Mutating an antibody Fv against a periplasmic divalent cation tolerance protein

The target, from Xanthobacteraceae: MDLKLVYSTFPSVASAEAVARTVVAERLAACANILPTMISVYAWQGVMERADEVVLLLKTTATCAADLMARVKAEHPYEVPAIVLIPLAGADSDFAAWVGAQTRPGGLPRG

The starting Fv, heavy chain (HC) and light chain (LC): VH: EVQLVESGGGLVKPGGSLRLSCAASGYTFSSYHIHWVRQAPGKGLEWIGYINTGAGVTHYNEKFKTRFTISVDKAKNSAYLQMNSLRAEDTAVYYCTRGNPHKVFLFYWGQGTLVTVSS VL: DIQMTQSPSSLSASVGDRVTITCRASEDKDITLAWYQQKPGKVPKLLIYDASKLQTGVPSRFSGTGSGTDYTLTISSLQPEDVATYFCQQYYVNIYTFGQGTKLEIK

The predicted pose of the binder on its target:
């Protein structure tokens, strides 16, 4: 079982949770972790900006990862959002099996 | 240079339909959302909805969801607002707008197109 | 949808006055708030984003504060060019809502 994490950043817990509920319900991800506070630092219009943001981490399989990222992008509140795939060197075998059982290649039809 | 140009406004009778266009240029159209916002004469701004232009996913102000539809034609770098069952209170200037990367606010505005709903 | 109520609906003030405009959300949610200025005959222009961050090119006399349900736009020393209607705008879970606007006039 080849597991992946999808990392994305959001303006608020509520916006991250809305996407998390969608992708878990559609079985594109097995579960989501929401880190409620993160500080982003980046250049914006020539000026260094600091923003308080939220991190979403999604646990999925290699076969679901592309569809998961596309679904996150489709529902993302940001234009040109940060959505990245993180490969994993390994995982606990019982957890990996559970992730496989919770996900479906191609996901479920949108409601 | 990011530019948004609305068109298709005009006079329409109550109960009628009208499709507004928003022609976009100066950026990668499918990477950004397009919002529609209206302003009745002498009144405030009212958000109608937006479309994720790449994915085609839409979100609406509940007030308009049954009568107004937002769509895109990626080949023409254009978004559309289809308005049905028009009423006198729909008389307004209609704007299309776009935000900036990693943000949830409206930064680029077109000049607007006037829709008048009158007998 | 969350409603945004602005106060006052209109006001008149003198050059140099400190002006405050408030916006109240109908629900205590984790909203993202912006302020816009619309000068007569012009399209709206972003002033403040994320409640308190000044957009590039906006004069430093403008500031924003607030969280939860109550948000404030302040002009520390009113200038003649500040004649405009001011709008707050919230974002919460894919839905955007404007306040009804505050017309600012200069005596």
């Amino acid at each position: 079982m080849d597991l992946k994490l999808v990392y994305s950043t959001f303006p608020s817990v509520a916006s991250a949770e809305a996407v998390a509920r969608t992708v878990v319900a559609e079985r594109l991800a097995a579960c989501a972790n929401i880190l409620p506070t993160m500080i982003s630092v980046y250049a914006w219009q020539g000026v260094m900006e600091r923003a308080d943001e939220v991190v979403l981490l999604l646990k999925t399989t290699a076969t679901c990862a592309a569809d998961l990222m596309a679904r996150v992008k489709a529902e993302h509140p940001y234009e040109v959002p940060a959505i990245v795939l993180i490969p994993l060197a390994g995982a606990d075998s019982d957890f990996a099996a559970w992730v496989g059982a919770q996900t479906r290649p191609g996901g479920l039809p949108r409601g | 240079e990011v530019q948004l140009v609305e068109s298709g406004g005009g006079l329409v009778k109550p109960g009628g339909s009208l499709r507004l266009s928003c022609a976009a240029s100066g950026y990668t159209f499918s990477s950004y959302h397009i919002h529609w916002v209206r302003q009745a004469p002498g009144k405030g701004l009212e958000w109608i909805g937006y479309i994720n232009t790449g994915a085609g996913v839409t979100h609406y102000n509940e007030k308009f969801k049954t009568r107004f539809t937002i769509s895109v034609d990626k080949a023409k770098n254009s978004a559309y607002l289809q308005m049905n069952s028009l009423r006198a209170e729909d008389t307004a200037v209609y704007y299309c707008t776009r935000g900036n990367p990693h943000k949830v606010f409206l930064f680029y505005w077109g000049q607007g197109t006037l829709v008048t709903v009158s007998s | 949808d969350i409603q945004m109520t602005q106060s006052p609906s209109s006001l008149s003030a003198s050059v140099g006055d400190r002006v405050t405009i408030t916006c109240r959300a109908s629900e205590d949610k984790d909203i993202t708030l912006a302020w816009y200025q619309q000068k007569p005959g012009k399209v709206p222009k972003l002033l403040i984003y994320d409640a308190s961050k000044l957009q590039t090119g906006v004069p430093s006399r403008f500031s924003g504060t607030g969280s939860g349900t109550d948000y404030t736009l302040t002009i520390s020393s009113l200038q003649p060019e500040d004649v405009a209607t001011y709008f707050c705008q919230q974002y919460y879970v894919n839905i955007y809502t404007f306040g009804q606007g505050t017309k600012l006039e200069i005596k």

The site combines a target loop running from H76 to V80, a strand region carrying Y42, W44 and E49 with Q45 alongside, and helical patches around A14 and A74. Numbering is sequential along each chain. Antibody residues are marked HC or LC, and unmarked residues belong to the target. All structures and effects here come from computation, with no experimental measurement. Each mutant is built on the running best and compared with it.

The first mutation is HC G99→Q in CDR-H3, where the glycine hydrogen bonds to E79 through its backbone. The modelled interface improves, and this becomes the running best. The glutamine keeps that bond, packs against E79 and hydrogen bonds to the P77 backbone. Nearby, HC R98 gains a salt bridge to E79, and HC P101 takes over backbone pairing with the target loop from HC H102. The gain probably reflects both the neutral side chain's reach and this resettling of CDR-H3.

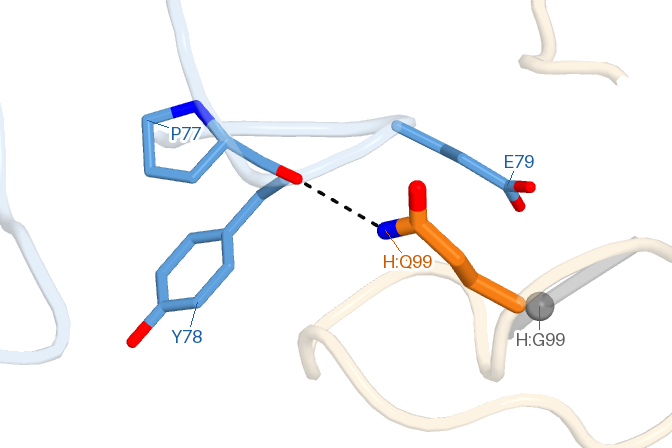
HC G99→Q beside P77, Y78 and E79, with the old side chain gray, the new one orange and target residues blue. Dashes in these pictures mark polar contacts in a single prediction; only those that persist from model to model count as bonds in the text.

HC Q99→D replaces the glutamine that now touches P77 and E79. Predicted binding is much weaker, and the model cannot place the antibody with confidence. There are no reliable contacts to read, but a carboxylate next to E79 would plausibly be repelled.

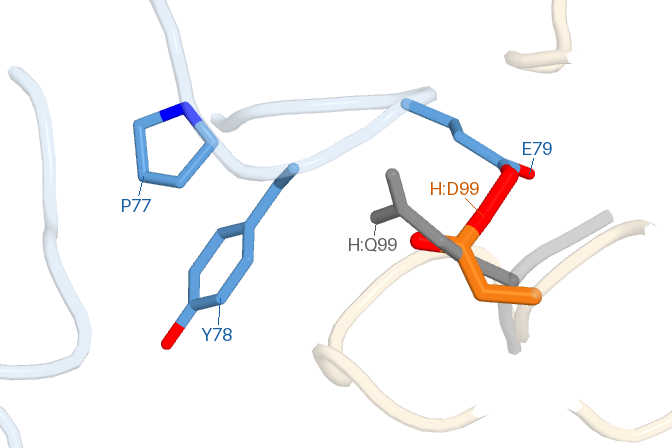
HC Q99→D with P77, Y78 and E79.

Next come LC D30→L and LC T56→S together. The aspartate in CDR-L1 hydrogen bonds to the V13 backbone, and the threonine in CDR-L2 to Q45. The pair is expected to reduce affinity and is dropped. Leucine finds no lasting contact, and serine only grazes Q45. Either lost bond could be responsible.

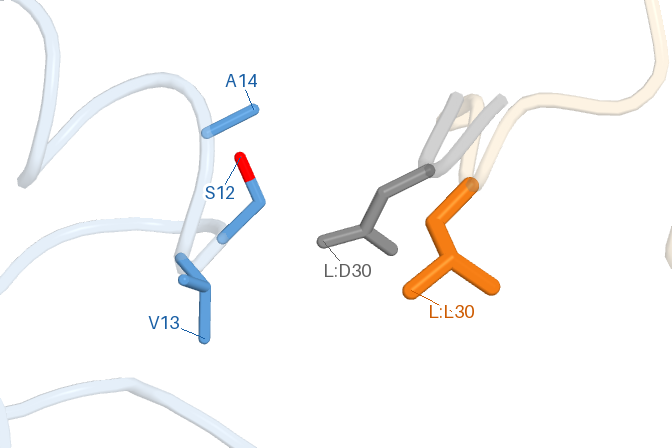
LC D30→L with S12, V13 and A14.

HC R98→A removes the arginine at the base of CDR-H3 that forms a salt bridge with E79. The modelled interface deteriorates sharply, leaving no dependable pose. Losing a positive charge near E79 may contribute, though an arginine here could also support the loop's shape.

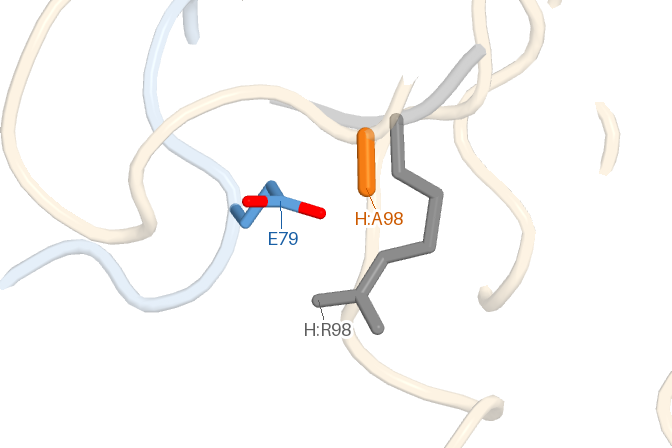
HC R98→A with E79.

HC F107→Y is paired with LC Y91→H. The phenylalanine in CDR-H3 just brushes Q45, while the tyrosine in CDR-L3 packs on P77. Predicted binding is stronger, and both mutations join the running best. HC Y107 hydrogen bonds to Q45, whereas LC H91 only skims P11 and P77. The added hydroxyl is a tempting explanation, but neither mutation is tested alone.

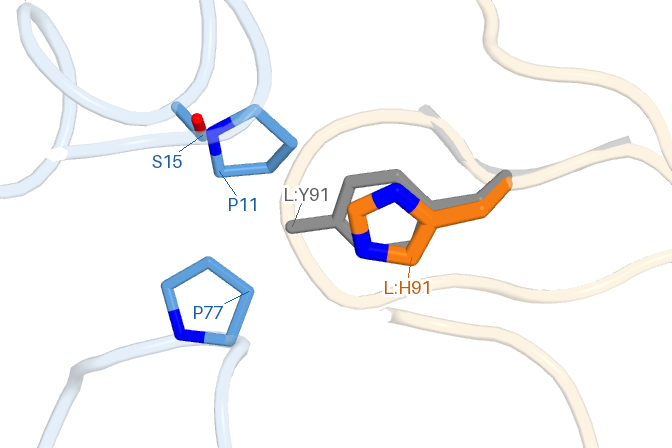
LC Y91→H with P11, S15 and P77.

The next mutant combines LC D30→N, LC Y49→L and LC Y92→S. At this stage LC D30 packs on S12 and bonds to the backbone of V13 and A14. The framework residue LC Y49 packs on and hydrogen bonds to E49, and LC Y92 rests on A14. The modelled interface deteriorates, so the set is discarded. Asparagine preserves the backbone bonds, but leucine and serine both lose steady contact. The missing tyrosines seem the likelier cost, despite a new bond from LC N94 to the E75 backbone.

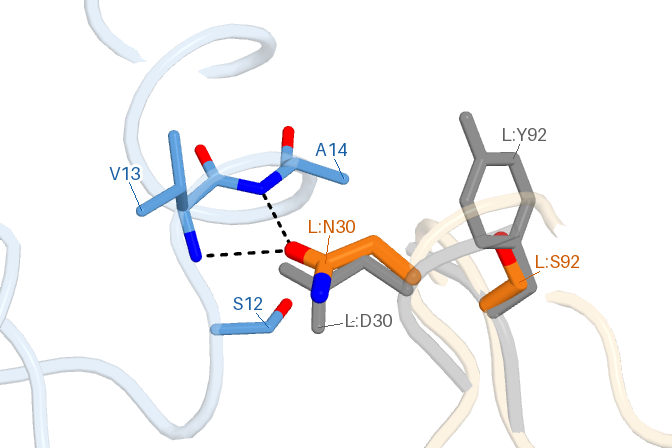
LC D30→N and LC Y92→S with S12, V13 and A14.

HC N100→S shortens a CDR-H3 residue that packs on W44. Predicted binding is about the same, and the asparagine stays. Serine still lies against W44, and HC K103 also packs there, so this contact apparently does not need the amide.

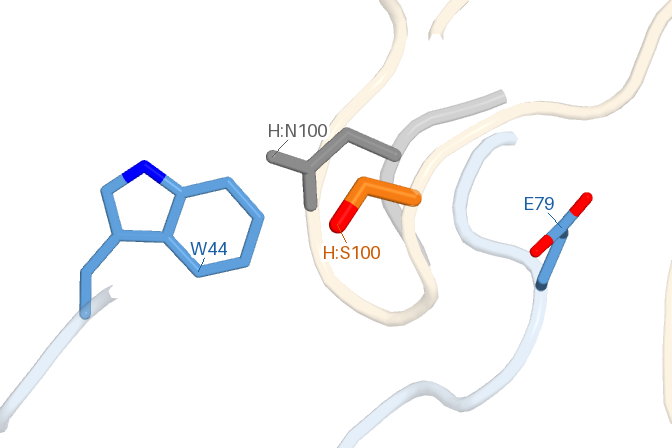
HC N100→S with W44 and E79.

In CDR-H1, HC S31→F changes a serine on the fringe of E79 and V80. This is expected to reduce affinity and is not kept. The phenylalanine is just as marginal a contact, so the ring adds no useful packing. The contacts do not explain why it does harm.

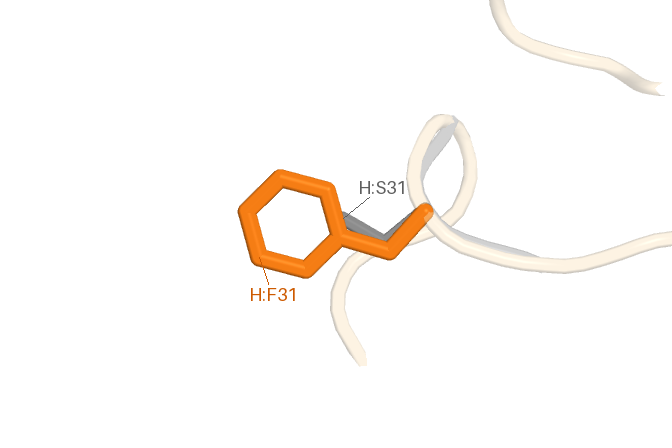
HC S31→F, with no target residue close enough to be drawn.

LC T56→V comes with LC N94→S. The threonine packs on and hydrogen bonds to Q45, and the asparagine lightly touches E75, H76 and P77. The modelled interface is essentially unchanged in quality, and the running best stands. Valine packs on Q45 and V47, while serine has no steady contact. Nonpolar packing may be making up for the lost hydrogen bond.

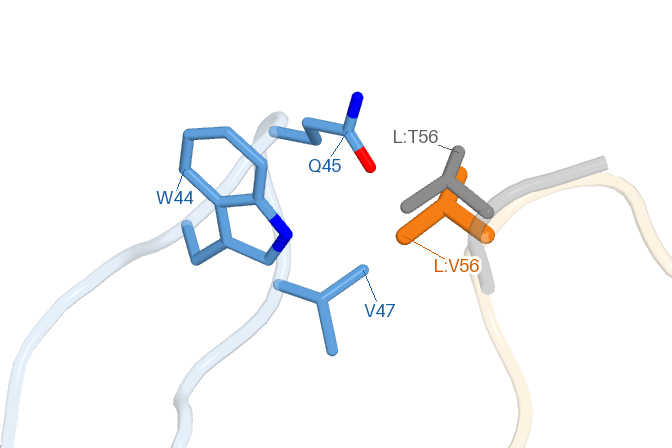
LC T56→V with W44, Q45 and V47.

LC Y49→K and LC V93→H replace the tyrosine against E49 and a CDR-L3 valine packed on A14. Predicted binding is far weaker, and neither is retained. Lysine does form a salt bridge with E49, but histidine leaves A14 and hardly reaches A18, and LC T56 loses its bond to Q45. An added charge pair seems poor compensation for lost packing, although the blame cannot be divided.

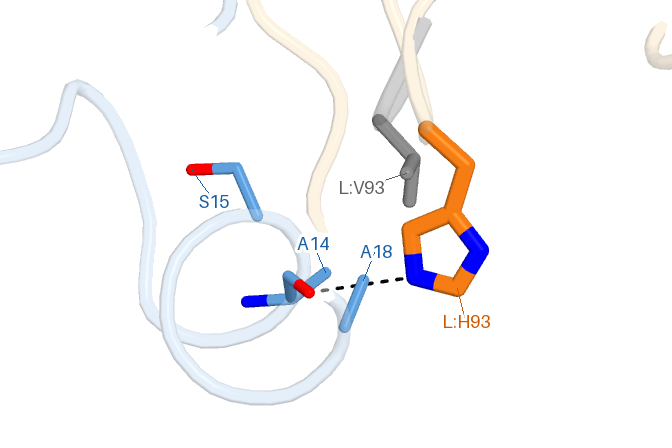
LC V93→H with A14, S15 and A18.

HC R98→E, HC Q99→N and LC Y49→V alter the salt bridge to E79, the glutamine on P77 and E79, and the tyrosine on E49. The modelled interface deteriorates, and the mutant is set aside. Glutamate packs on E79 but brings like charges together, asparagine barely reaches the target loop, and valine has no stable contact. LC Q55 and LC T56 also lose their bonds to Q45. The drop is smaller than with HC R98→A alone, so charge is unlikely to be the whole story at that position.

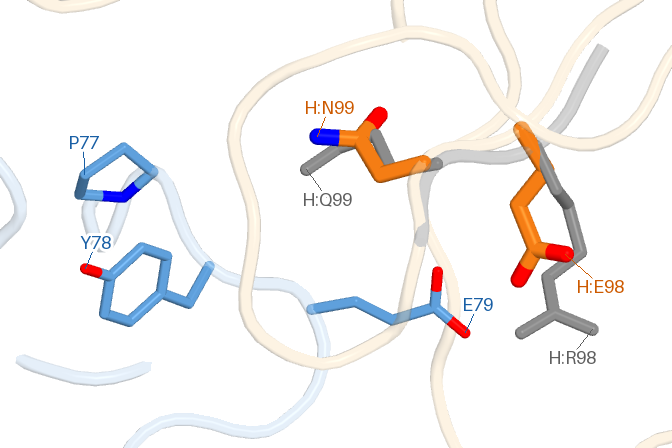
HC R98→E and HC Q99→N with P77, Y78 and E79.

Another mutant carries HC Y107→E, LC Y92→H and LC Y96→F. These tyrosines respectively hydrogen bond to Q45, pack on A14 and graze P77. Together the mutations are expected to reduce affinity greatly, and they are rejected. No trustworthy pose emerges, so the cause is open. Extra negative charge facing an acidic site is one possibility, and lost aromatic packing is another.

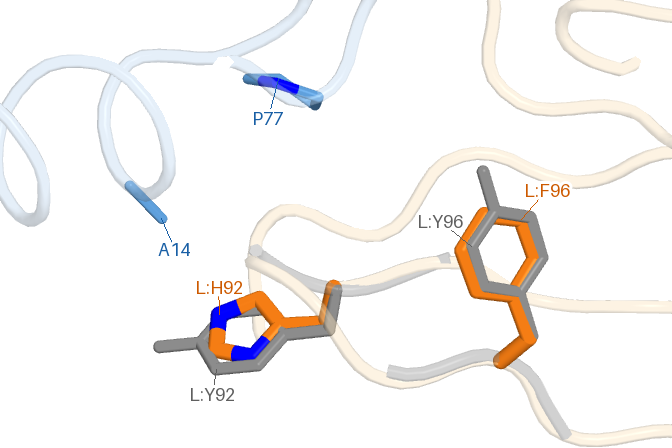
LC Y92→H and LC Y96→F with A14 and P77, shown with the mutant laid onto the earlier design's pose.

LC D30→H, on its own, replaces the aspartate that contacts S12 and the backbone of V13 and A14. Predicted binding is weaker, so aspartate remains. Like leucine earlier, histidine makes no persistent contact. Aspartate and asparagine both bond here, suggesting that a short side chain with an accepting oxygen suits the exposed backbone NH groups at the start of this helix.

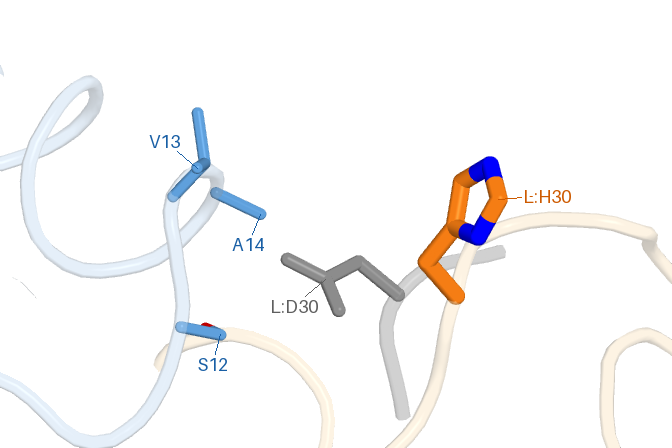
LC D30→H with S12, V13 and A14.

HC H33→N, HC R98→H and HC P101→N all change residues touching E79. The CDR-H1 histidine packs on it and makes a backbone hydrogen bond, the arginine forms the salt bridge, and the proline pairs with the backbone of E79 and V80 while packing on V80. The modelled interface deteriorates badly, and none is carried forward. The asparagines keep some packing, but those polar interactions vanish, as do the bonds from HC N52 to the K73 and A74 backbone. New contacts from HC H102 and HC Y107 suggest a shifted pose with a poorer grip on the target loop.

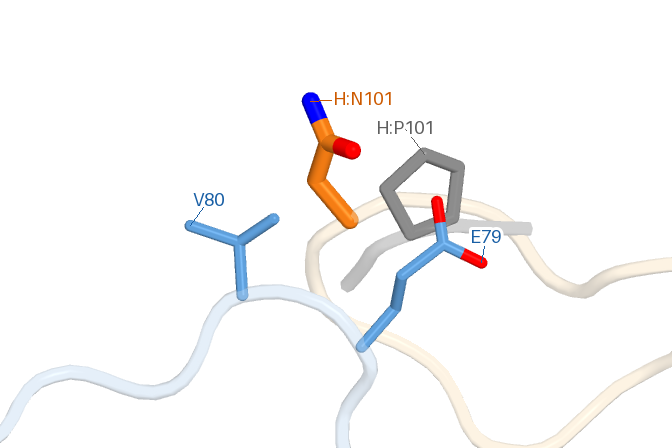
HC P101→N with E79 and V80.

HC Q99→G restores the original glycine, alongside HC P101→H and LC T56→A. Beforehand, the glutamine touches P77 and E79, the proline E79 and V80, and the threonine Q45. The combination is expected to enhance affinity and becomes the running best. HC H101 keeps the backbone pairing and packs on both W44 and V80, HC G99 bonds to E79 through its backbone, and LC A56 packs on Q45. Hydrogen bonds also appear from HC H59 to E75, HC N100 to E79 and HC H102 to Y42, while the HC R98 salt bridge and the HC Y107 bond to Q45 disappear. Glycine may give the loop room to seat the histidine, but no single mutation can be credited.

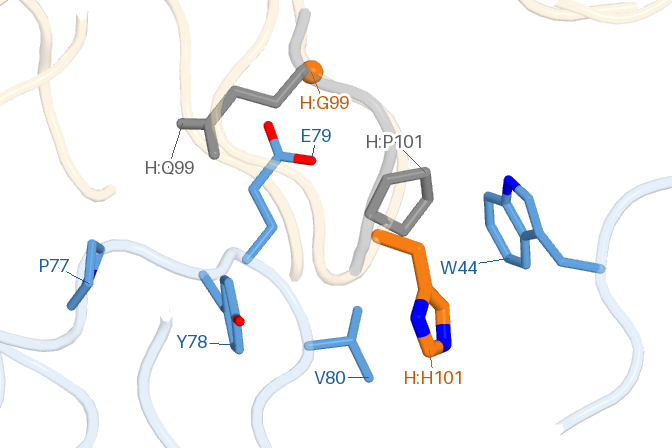
HC P101→H and HC Q99→G with W44, P77, Y78, E79 and V80.

HC G99→R puts a long, positive side chain where the glycine's backbone bonds to E79. Predicted binding is much weaker, and glycine stays. Arginine makes a salt bridge with E79 and bonds to the P77 backbone, but HC N100 and HC H101 lose backbone bonds to E79, and HC H59 lets go of E75. Since glutamine fitted in the earlier loop, arginine probably exceeds the room available in this one.

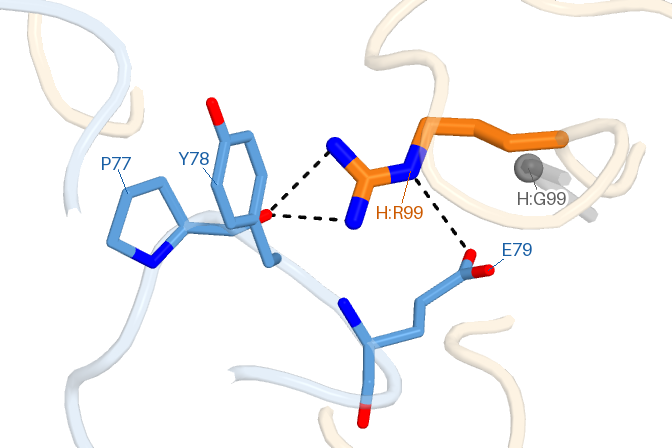
HC G99→R with P77, Y78 and E79.

The best design overall carries HC P101→H, HC F107→Y, LC T56→A and LC Y91→H, with HC G99 back as it began. Its predicted binding is far stronger than that of the starting Fv, and its interface is modelled with confidence.

Its sequence is: VH: EVQLVESGGGLVKPGGSLRLSCAASGYTFSSYHIHWVRQAPGKGLEWIGYINTGAGVTHYNEKFKTRFTISVDKAKNSAYLQMNSLRAEDTAVYYCTRGNHHKVFLYYWGQGTLVTVSS VL: DIQMTQSPSSLSASVGDRVTITCRASEDKDITLAWYQQKPGKVPKLLIYDASKLQAGVPSRFSGTGSGTDYTLTISSLQPEDVATYFCQQHYVNIYTFGQGTKLEIK

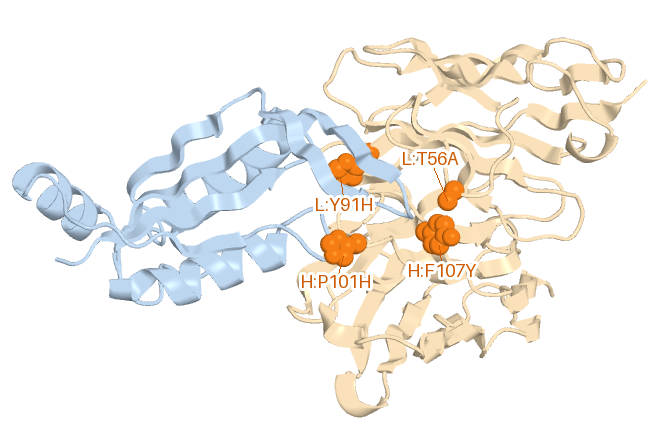
The whole final complex, with the target pale blue, the antibody pale orange and side chains that differ from the start as orange spheres.

The predictions favor a binder that holds E79 and V80 through backbone hydrogen bonds from HC 99 to 101, flanked by HC Y32 and HC H33. Glycine at HC 99 works with histidine at HC 101, whose ring spans W44 and V80, while glutamine helps when HC 101 is proline. HC R98 is worth keeping even though its salt bridge comes and goes. HC H102, HC K103 and HC V104 cover Y42, W44, E49 and the P77–Y78 stretch, and CDR-H2 offers polar partners to E75 and the K73 and A74 backbone.

On the light chain, the models favor tyrosine at LC 49 and lysine at LC 53 against E49, aspartate at LC 30 near S12, and LC Y92 and LC V93 packed on A14. HC 100 and LC 56 appear to tolerate other small side chains. Avoid aspartate or arginine at HC 99, phenylalanine at HC 31, bulky replacements at LC 30, and any new salt bridge that comes at the cost of existing packing or backbone bonds.